Nanobody edits against a PRC-barrel domain containing protein

The target is a PRC-barrel domain containing protein, possibly one domain of a longer chain.

Target sequence: MTVTFTDDDEGKVVVDASGNTLGLVTQIEGDTAYVDPDPSLTETIKADMGWADTESDEYTVDETAVETKASEKLHLRGNL

Starting nanobody: EVQLVESGGGLVQAGGSLRLSCVASGITISDNQMAWYRQPPGNERDWVATIYGLLVGYADSVKGRFTVSRDNAKNTLYLQMNSLEPEDTATYYCWDATNAIWGQGTLVTVSS

Folding the sequences together gives this model.
Amino acid sequence: MTVTFTDDDEGKVVVDASGNTLGLVTQIEGDTAYVDPDPSLTETIKADMGWADTESDEYTVDETAVETKASEKLHLRGNL
Amino acid sequence: EVQLVESGGGLVQAGGSLRLSCVASGITISDNQMAWYRQPPGNERDWVATIYGLLVGYADSVKGRFTVSRDNAKNTLYLQMNSLEPEDTATYYCWDATNAIWGQGTLVTVSS
Repeated sequence: MTVTFTDDDEGKVVVDASGNTLGLVTQIEGDTAYVDPDPSLTETIKADMGWADTESDEYTVDETAVETKASEKLHLRGNL
Repeated sequence: EVQLVESGGGLVQAGGSLRLSCVASGITISDNQMAWYRQPPGNERDWVATIYGLLVGYADSVKGRFTVSRDNAKNTLYLQMNSLEPEDTATYYCWDATNAIWGQGTLVTVSS
């Protein structure tokens, strides 16, 4: 099932399927969440998320990448 | 029993600074996902800042002006608010996201 983003999802922590913290939602626009990445993430992990080498500093997650929404977290379908 | 008690609100002129405190009991704030929210008069609550371990993030409207921090020895969460503007006027709430507990709120009024 696909979740629906609302402005209430701002401030949620993003975690992967293994429970690793990936970042923090700073803004919701439509079906896209903008994410500040966790400073501990490696460049390899960022590349796997599609976040490597962006000059725009746009780190995003689509609704389709989310397995479930909790009150305080977004749980992604995949690892890393 | 978990309690969060905010303090430090008050009246301040635009351009001024204010530090809010949220004293926690029944939890150890360094272990928890903690946040600040604010509710402007007549509006819905808005997310302001989150701290969880080393992860810290801010709403765009406060980025560069507000800083969230904590003092683990005092089990206290802080919000340092600089360069305050009238649109920062709101009741500010401490939120323990891990336990889903809100504080009572502290009113900040920024006059022009």

Every structure and every ranking below was computed from modelled interfaces, not measured at the bench, and residues are numbered sequentially along each chain shown.

The first mutant was T50Y, in CDR2 of the nanobody. In the starting design, which served as the first template, the binder's Thr50 side chain hydrogen-bonded to the backbone of the target's Gly11 and touched the target's Leu24. The mutant ranked far worse than the template, and the model could not place it reliably, so no new contacts can be described. Tyrosine is much larger than threonine, and probably did not fit in the same space.

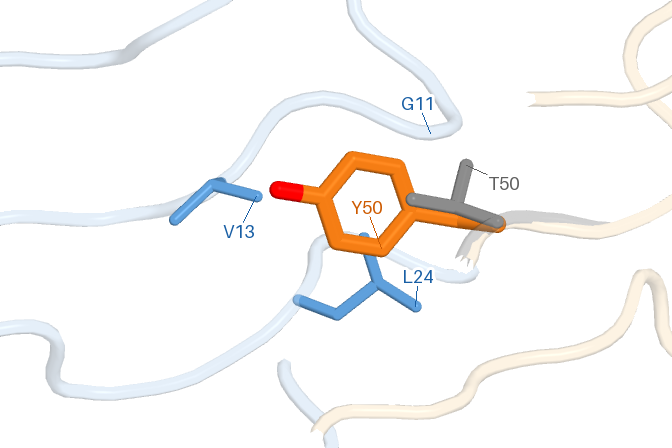
T50Y laid onto the template's pose, with the old side chain in gray, the new one in orange and target residues Gly11, Val13 and Leu24 in blue. Each close-up shows one of several predicted models, with close polar atoms joined by dashes; only those that persist from model to model count as bonds in the text.

The next mutant paired G57A in CDR2 with A97M in CDR3, again on the starting design. The binder's Gly57 had made only marginal contact with the target's Leu24, while Ala97 rested against the target's Glu72. Predicted affinity was far lower for the pair, with no dependable pose. Because the edits were made together, the result does not show which one did the harm, or whether only the combination failed.

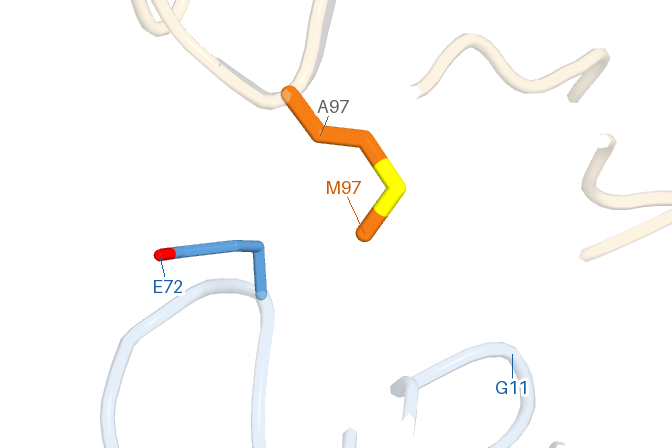
A97M laid onto the template's pose, with target residues Gly11 and Glu72.

Q33E changed a CDR1 residue with several partners. The binder's Gln33 packed against the target's Val13 and Glu72, and its side chain hydrogen-bonded to the backbone of Glu72 and to Lys73. This mutant ranked far worse, and its modelled placement was not trustworthy. Glutamate is close to glutamine in size but carries a negative charge, so repulsion from the target's Glu72 is a likely reason, even with Lys73 nearby.

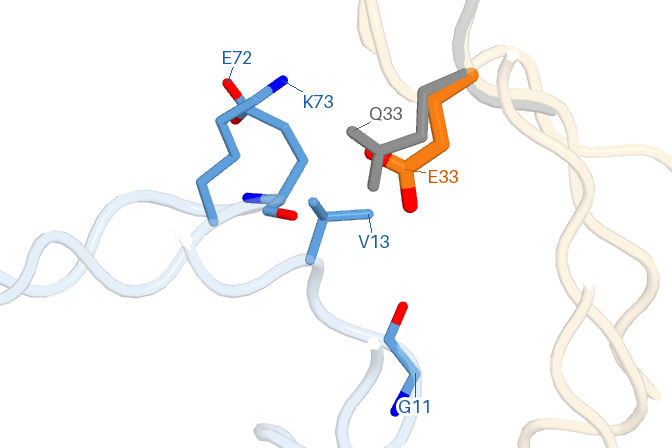
Q33E laid onto the template's pose, with target residues Gly11, Val13, Glu72 and Lys73.

Y52I replaced an aromatic residue in CDR2. The binder's Tyr52 lay against the target's Val13. Against the unchanged template, the mutant's predicted affinity was far lower, and no pose could be relied on. Isoleucine is also hydrophobic, so greasiness alone was evidently not enough; the loss of the broad aromatic ring may be what mattered.

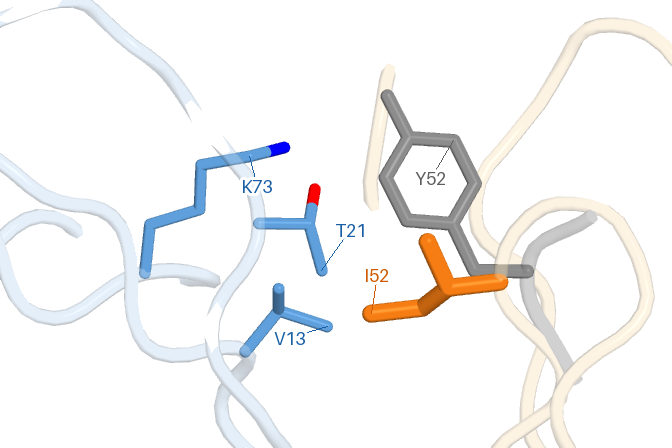
Y52I laid onto the template's pose, with target residues Val13, Thr21 and Lys73.

Q33M returned to CDR1 and to the glutamine that touched the target's Val13 and Glu72 and hydrogen-bonded to Glu72 and Lys73. The mutant ranked worse, though not as severely as Q33E. The binder's Met33 kept the packing on Val13 and Glu72 but had neither hydrogen bond, and the bond from the binder's Thr50 to the backbone of the target's Gly11 was lost as well. Methionine's side chain cannot replace the polar contacts of glutamine, which may account for part of the drop.

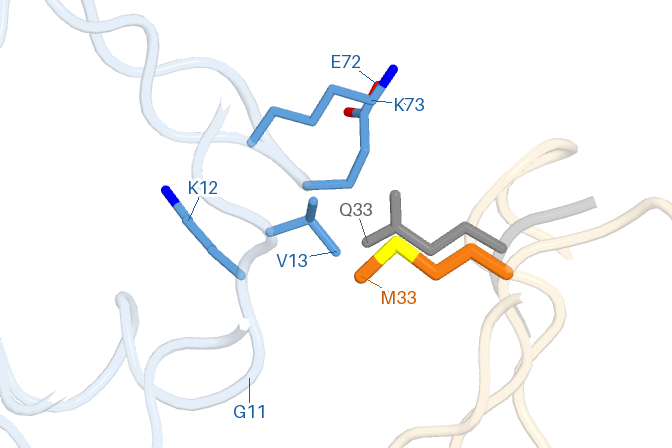
Q33M, with target residues Gly11, Lys12, Val13, Glu72 and Lys73.

The next mutant combined Q33V + V56S + A97M + T98N, spread over all three CDRs. In the template, Gln33 had the contacts just described, Val56 grazed the target's Leu24, Ala97 touched Glu72, and Thr98 had no steady partner on the target. The combination ranked better and became the new template. The binder's Val33 kept Val13 and Glu72 without the hydrogen bonds. Met97 reached the target's Gly11 and Glu72, and its backbone hydrogen-bonded to Ser71; Asn98 now touched Glu72. Ser56 still only grazed Leu24. Elsewhere, the binder's Tyr52 gained contact with Lys73, while Leu55 lost Val13. The longer Met97 side chain plausibly helped by covering more of the target, but the gain belongs to the four edits together.

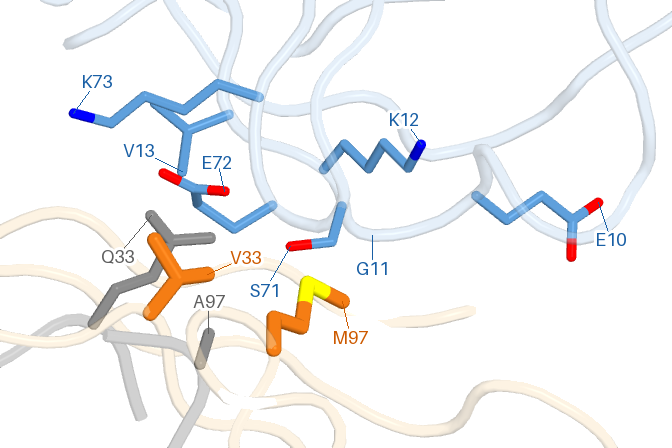
Q33V and A97M, with target residues Glu10, Gly11, Lys12, Val13, Ser71, Glu72 and Lys73.

On this new template came Y52D + L55P + Y58F + N98S. The binder's Tyr52 was touching the target's Val13 and Lys73, Leu55 was packed on Gly23 and Leu24, Tyr58 came marginally near Thr26, and Asn98 lay against Glu72. Predicted affinity fell far below the template's, and the model gave no placement worth interpreting. Putting a charged aspartate against the target's Val13 is one plausible problem, but four simultaneous edits leave the blame unassigned.

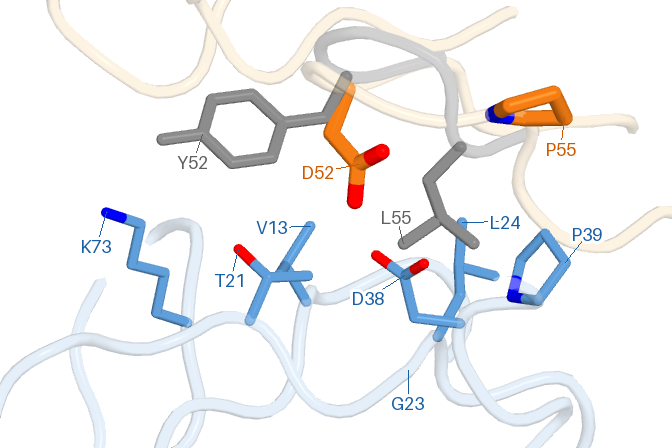
Y52D and L55P laid onto the template's pose, with target residues Val13, Thr21, Gly23, Leu24, Asp38, Pro39 and Lys73.

M97R tested the CDR3 methionine by itself. The binder's Met97 packed on the target's Gly11 and Glu72, with its backbone hydrogen-bonded to Ser71. The arginine mutant ranked far worse and had no reliable pose. A positive charge might have been expected to suit Glu72, yet that did not rescue it; the cost of burying a charged group is a possible explanation.

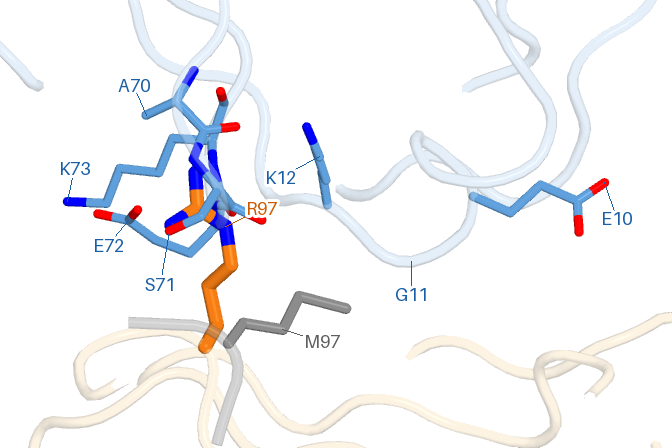
M97R laid onto the template's pose, with target residues Glu10, Gly11, Lys12, Ala70, Ser71, Glu72 and Lys73.

V33I made a small change in CDR1, where the binder's Val33 sat against the target's Val13 and Glu72. Predicted affinity was lower than the template's. Ile33 held both contacts and added Lys73, and the binder's Leu55 regained Val13, but Tyr52 lost its contact with Lys73. The contact list therefore does not clearly explain the decline; the slightly larger side chain may have fitted less well.

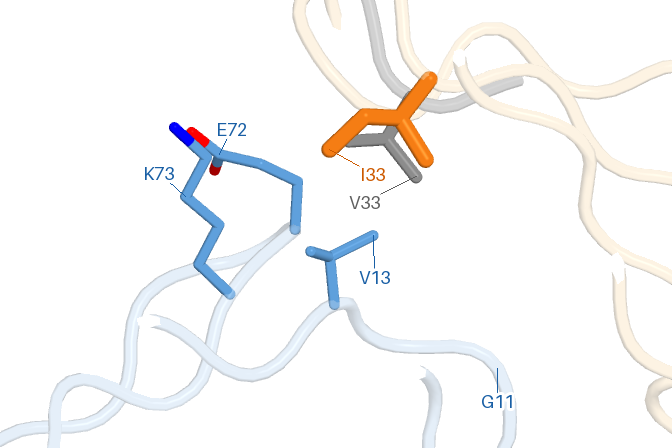
V33I, with target residues Gly11, Val13, Glu72 and Lys73.

S56R + G57T altered two neighbours in CDR2, both of which only skimmed the target's Leu24. The mutant ranked far worse, with its position on the target left uncertain. Both new side chains are larger, so crowding near Leu24 is a reasonable suspicion, but the two edits cannot be separated.

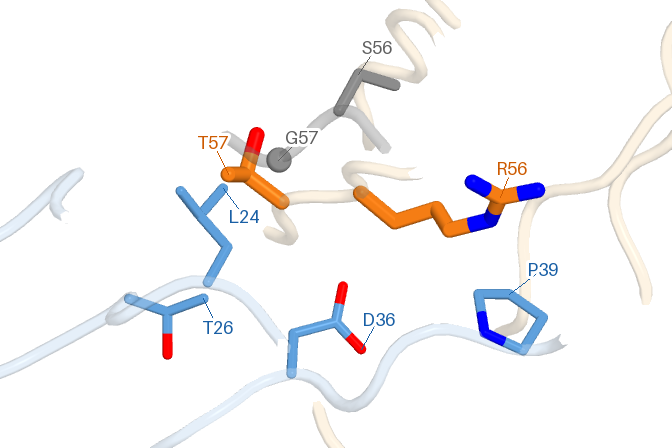
S56R and G57T, with target residues Leu24, Thr26, Asp36 and Pro39.

Y52S put a small polar residue where the binder's Tyr52 touched the target's Val13 and Lys73. Far lower predicted affinity followed, again without a pose to trust. Serine has no ring and much less surface to offer, so lost packing is the likely cause.

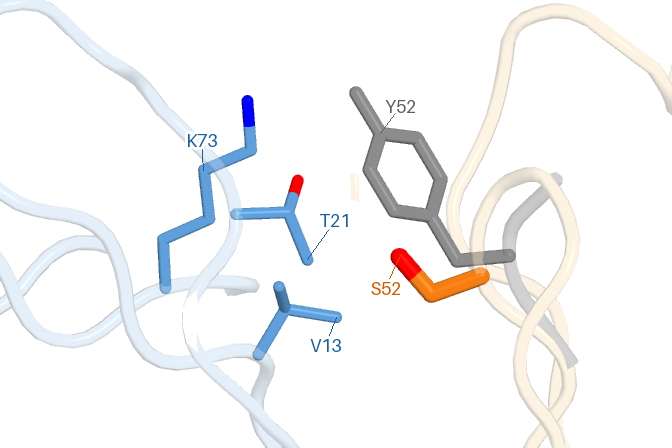
Y52S laid onto the template's pose, with target residues Val13, Thr21 and Lys73.

A100R lengthened a CDR3 side chain that had no steady contact with the target. This mutant ranked better than the template and replaced it. The binder's Arg100 now packed on the target's Ser71. Arginine is far longer than alanine, which probably let it reach a surface that alanine could not.

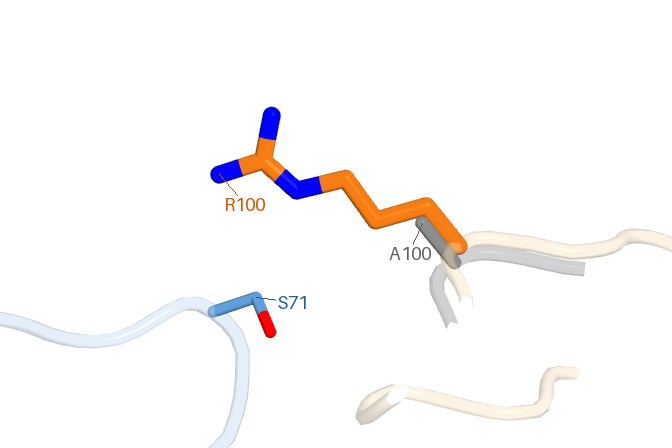
A100R, with target residue Ser71.

V33Q restored the original CDR1 glutamine in the updated template, where the binder's Val33 packed on the target's Val13 and Glu72. The mutant ranked far worse, and the model lost confidence in how it docked. Glutamine had made hydrogen bonds in the starting design, but in this altered setting valine was clearly preferred, perhaps because it is smaller and has no polar group to satisfy.

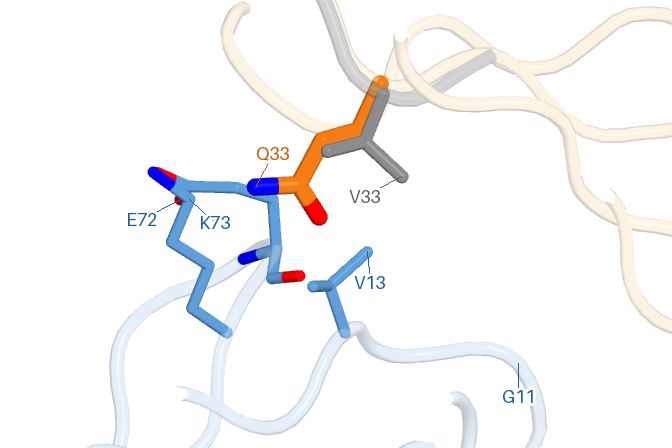
V33Q laid onto the template's pose, with target residues Gly11, Val13, Glu72 and Lys73.

L54D + G57A changed two CDR2 positions. The binder's Leu54 had no steady contact with the target, and Gly57 just brushed Leu24. Predicted affinity was higher, and the pair was carried forward as the new template. Asp54 still had no steady contact, while Ala57 now packed on Leu24. The binder's Tyr52 lost its packing and hydrogen bond to Lys73, and Leu55 lost Gly23. The added methyl group of alanine may have helped against Leu24, but the share due to each edit is unknown.

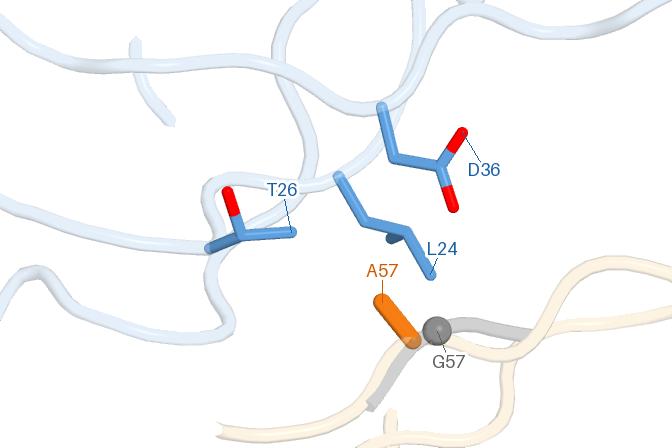
G57A, with target residues Leu24, Thr26 and Asp36.

Y52L tried another hydrophobic residue in place of the binder's Tyr52, which at this stage touched the target's Val13. The mutant ranked far worse. Leu52 packed on the target's Thr21 and Gly23 instead of Val13. In CDR3, Met97 lost its contact with Lys12 and its backbone hydrogen bond to Ser71, and Asn98 lost Glu72. Leucine lacks tyrosine's aromatic ring, and that difference probably contributed to the shift.

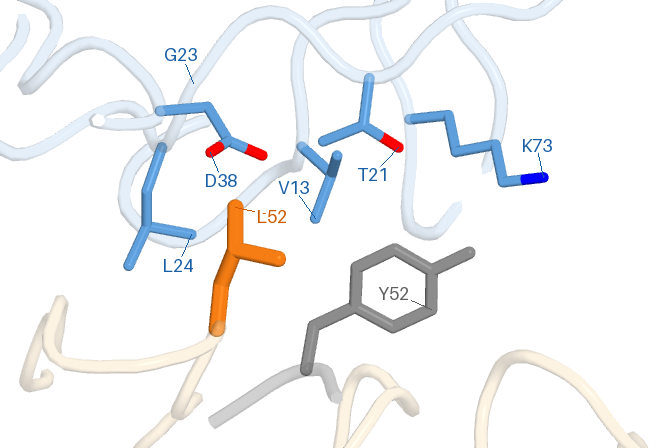
Y52L, with target residues Val13, Thr21, Gly23, Leu24, Asp38 and Lys73.

L55G + N98R joined an edit in CDR2 to one in CDR3. The binder's Leu55 packed on the target's Leu24 and Asp38, and Asn98 on Glu72. Predicted affinity was far lower than the template's, and no binding pose stood out. Glycine has no side chain with which to cover Leu24, a likely handicap, though the contribution of N98R cannot be judged separately.

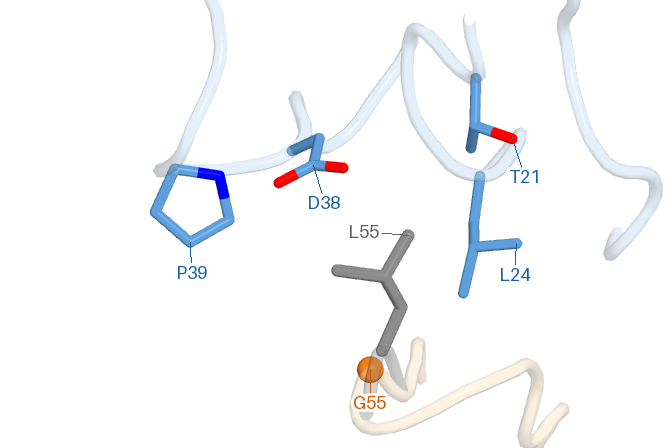
L55G laid onto the template's pose, with target residues Thr21, Leu24, Asp38 and Pro39.

L55I exchanged one hydrophobic residue for another of the same size, at the leucine touching the target's Leu24 and Asp38. The mutant ranked about level with the template, which was kept. Ile55 held both contacts and added Gly23. The similar size and greasiness of the two side chains probably explain why so little changed.

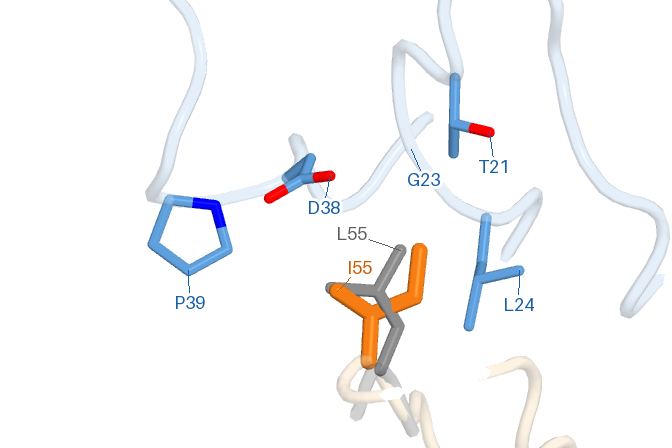
L55I, with target residues Thr21, Gly23, Leu24, Asp38 and Pro39.

The overall best was therefore the L54D + G57A mutant, which also carried Q33V, V56S, A97M, T98N and A100R. It ranked far better than the starting design, and its predicted interface was confident.

Final nanobody: EVQLVESGGGLVQAGGSLRLSCVASGITISDNVMAWYRQPPGNERDWVATIYGDLSAYADSVKGRFTVSRDNAKNTLYLQMNSLEPEDTATYYCWDMNNRIWGQGTLVTVSS

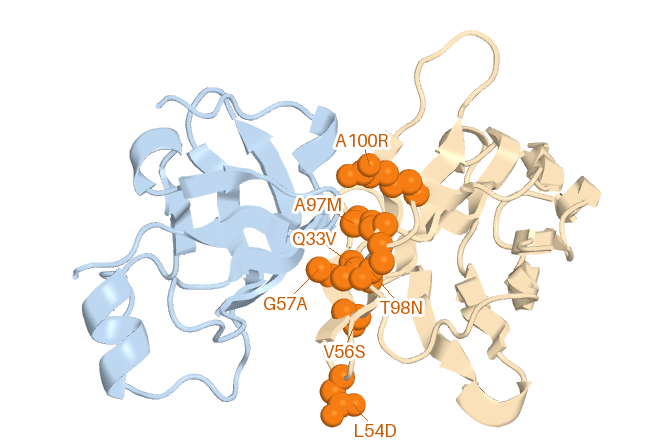
The whole final complex, with the target in pale blue, the binder in pale orange and the side chains that differ from the start as orange spheres.

For this target, the predictions favor a compact, mostly hydrophobic contact surface with a few polar contacts at its edge. At binder position 33, facing the target's Val13 and Glu72, they favor valine; isoleucine ranked worse, and glutamine far worse, once the surrounding edits were in place. Glutamate and methionine also lost to glutamine in the starting design. Position 52 calls for tyrosine against Val13: isoleucine, serine and leucine each failed badly alone, and aspartate failed within a group.

Position 50 is best left as threonine, which bonds to the backbone of Gly11 and touches Leu24; the much larger tyrosine was strongly disfavored. Position 55 needs a medium-sized hydrophobic residue over Leu24, with leucine and isoleucine nearly equivalent. Proline and glycine appeared there only in failed combinations, so the case against them is weaker. At position 57, alanine sits against Leu24 in the final design, but it also featured in a failed pair, so its value may depend on its surroundings.

In CDR3, methionine at 97 suits the patch formed by Gly11, Lys12 and Glu72, and arginine there should be avoided. Its benefit over alanine was never isolated. Arginine is instead favored at 100, where it reaches Ser71. Asparagine at 98 touches Glu72, but its own contribution remains unresolved. The framework's Trp47, never edited, packs on Glu10, Gly11 and Thr26 and is sensibly retained. Above all, the predictions advise against placing charge at positions 33 or 97, or giving up the aromatic ring at 52.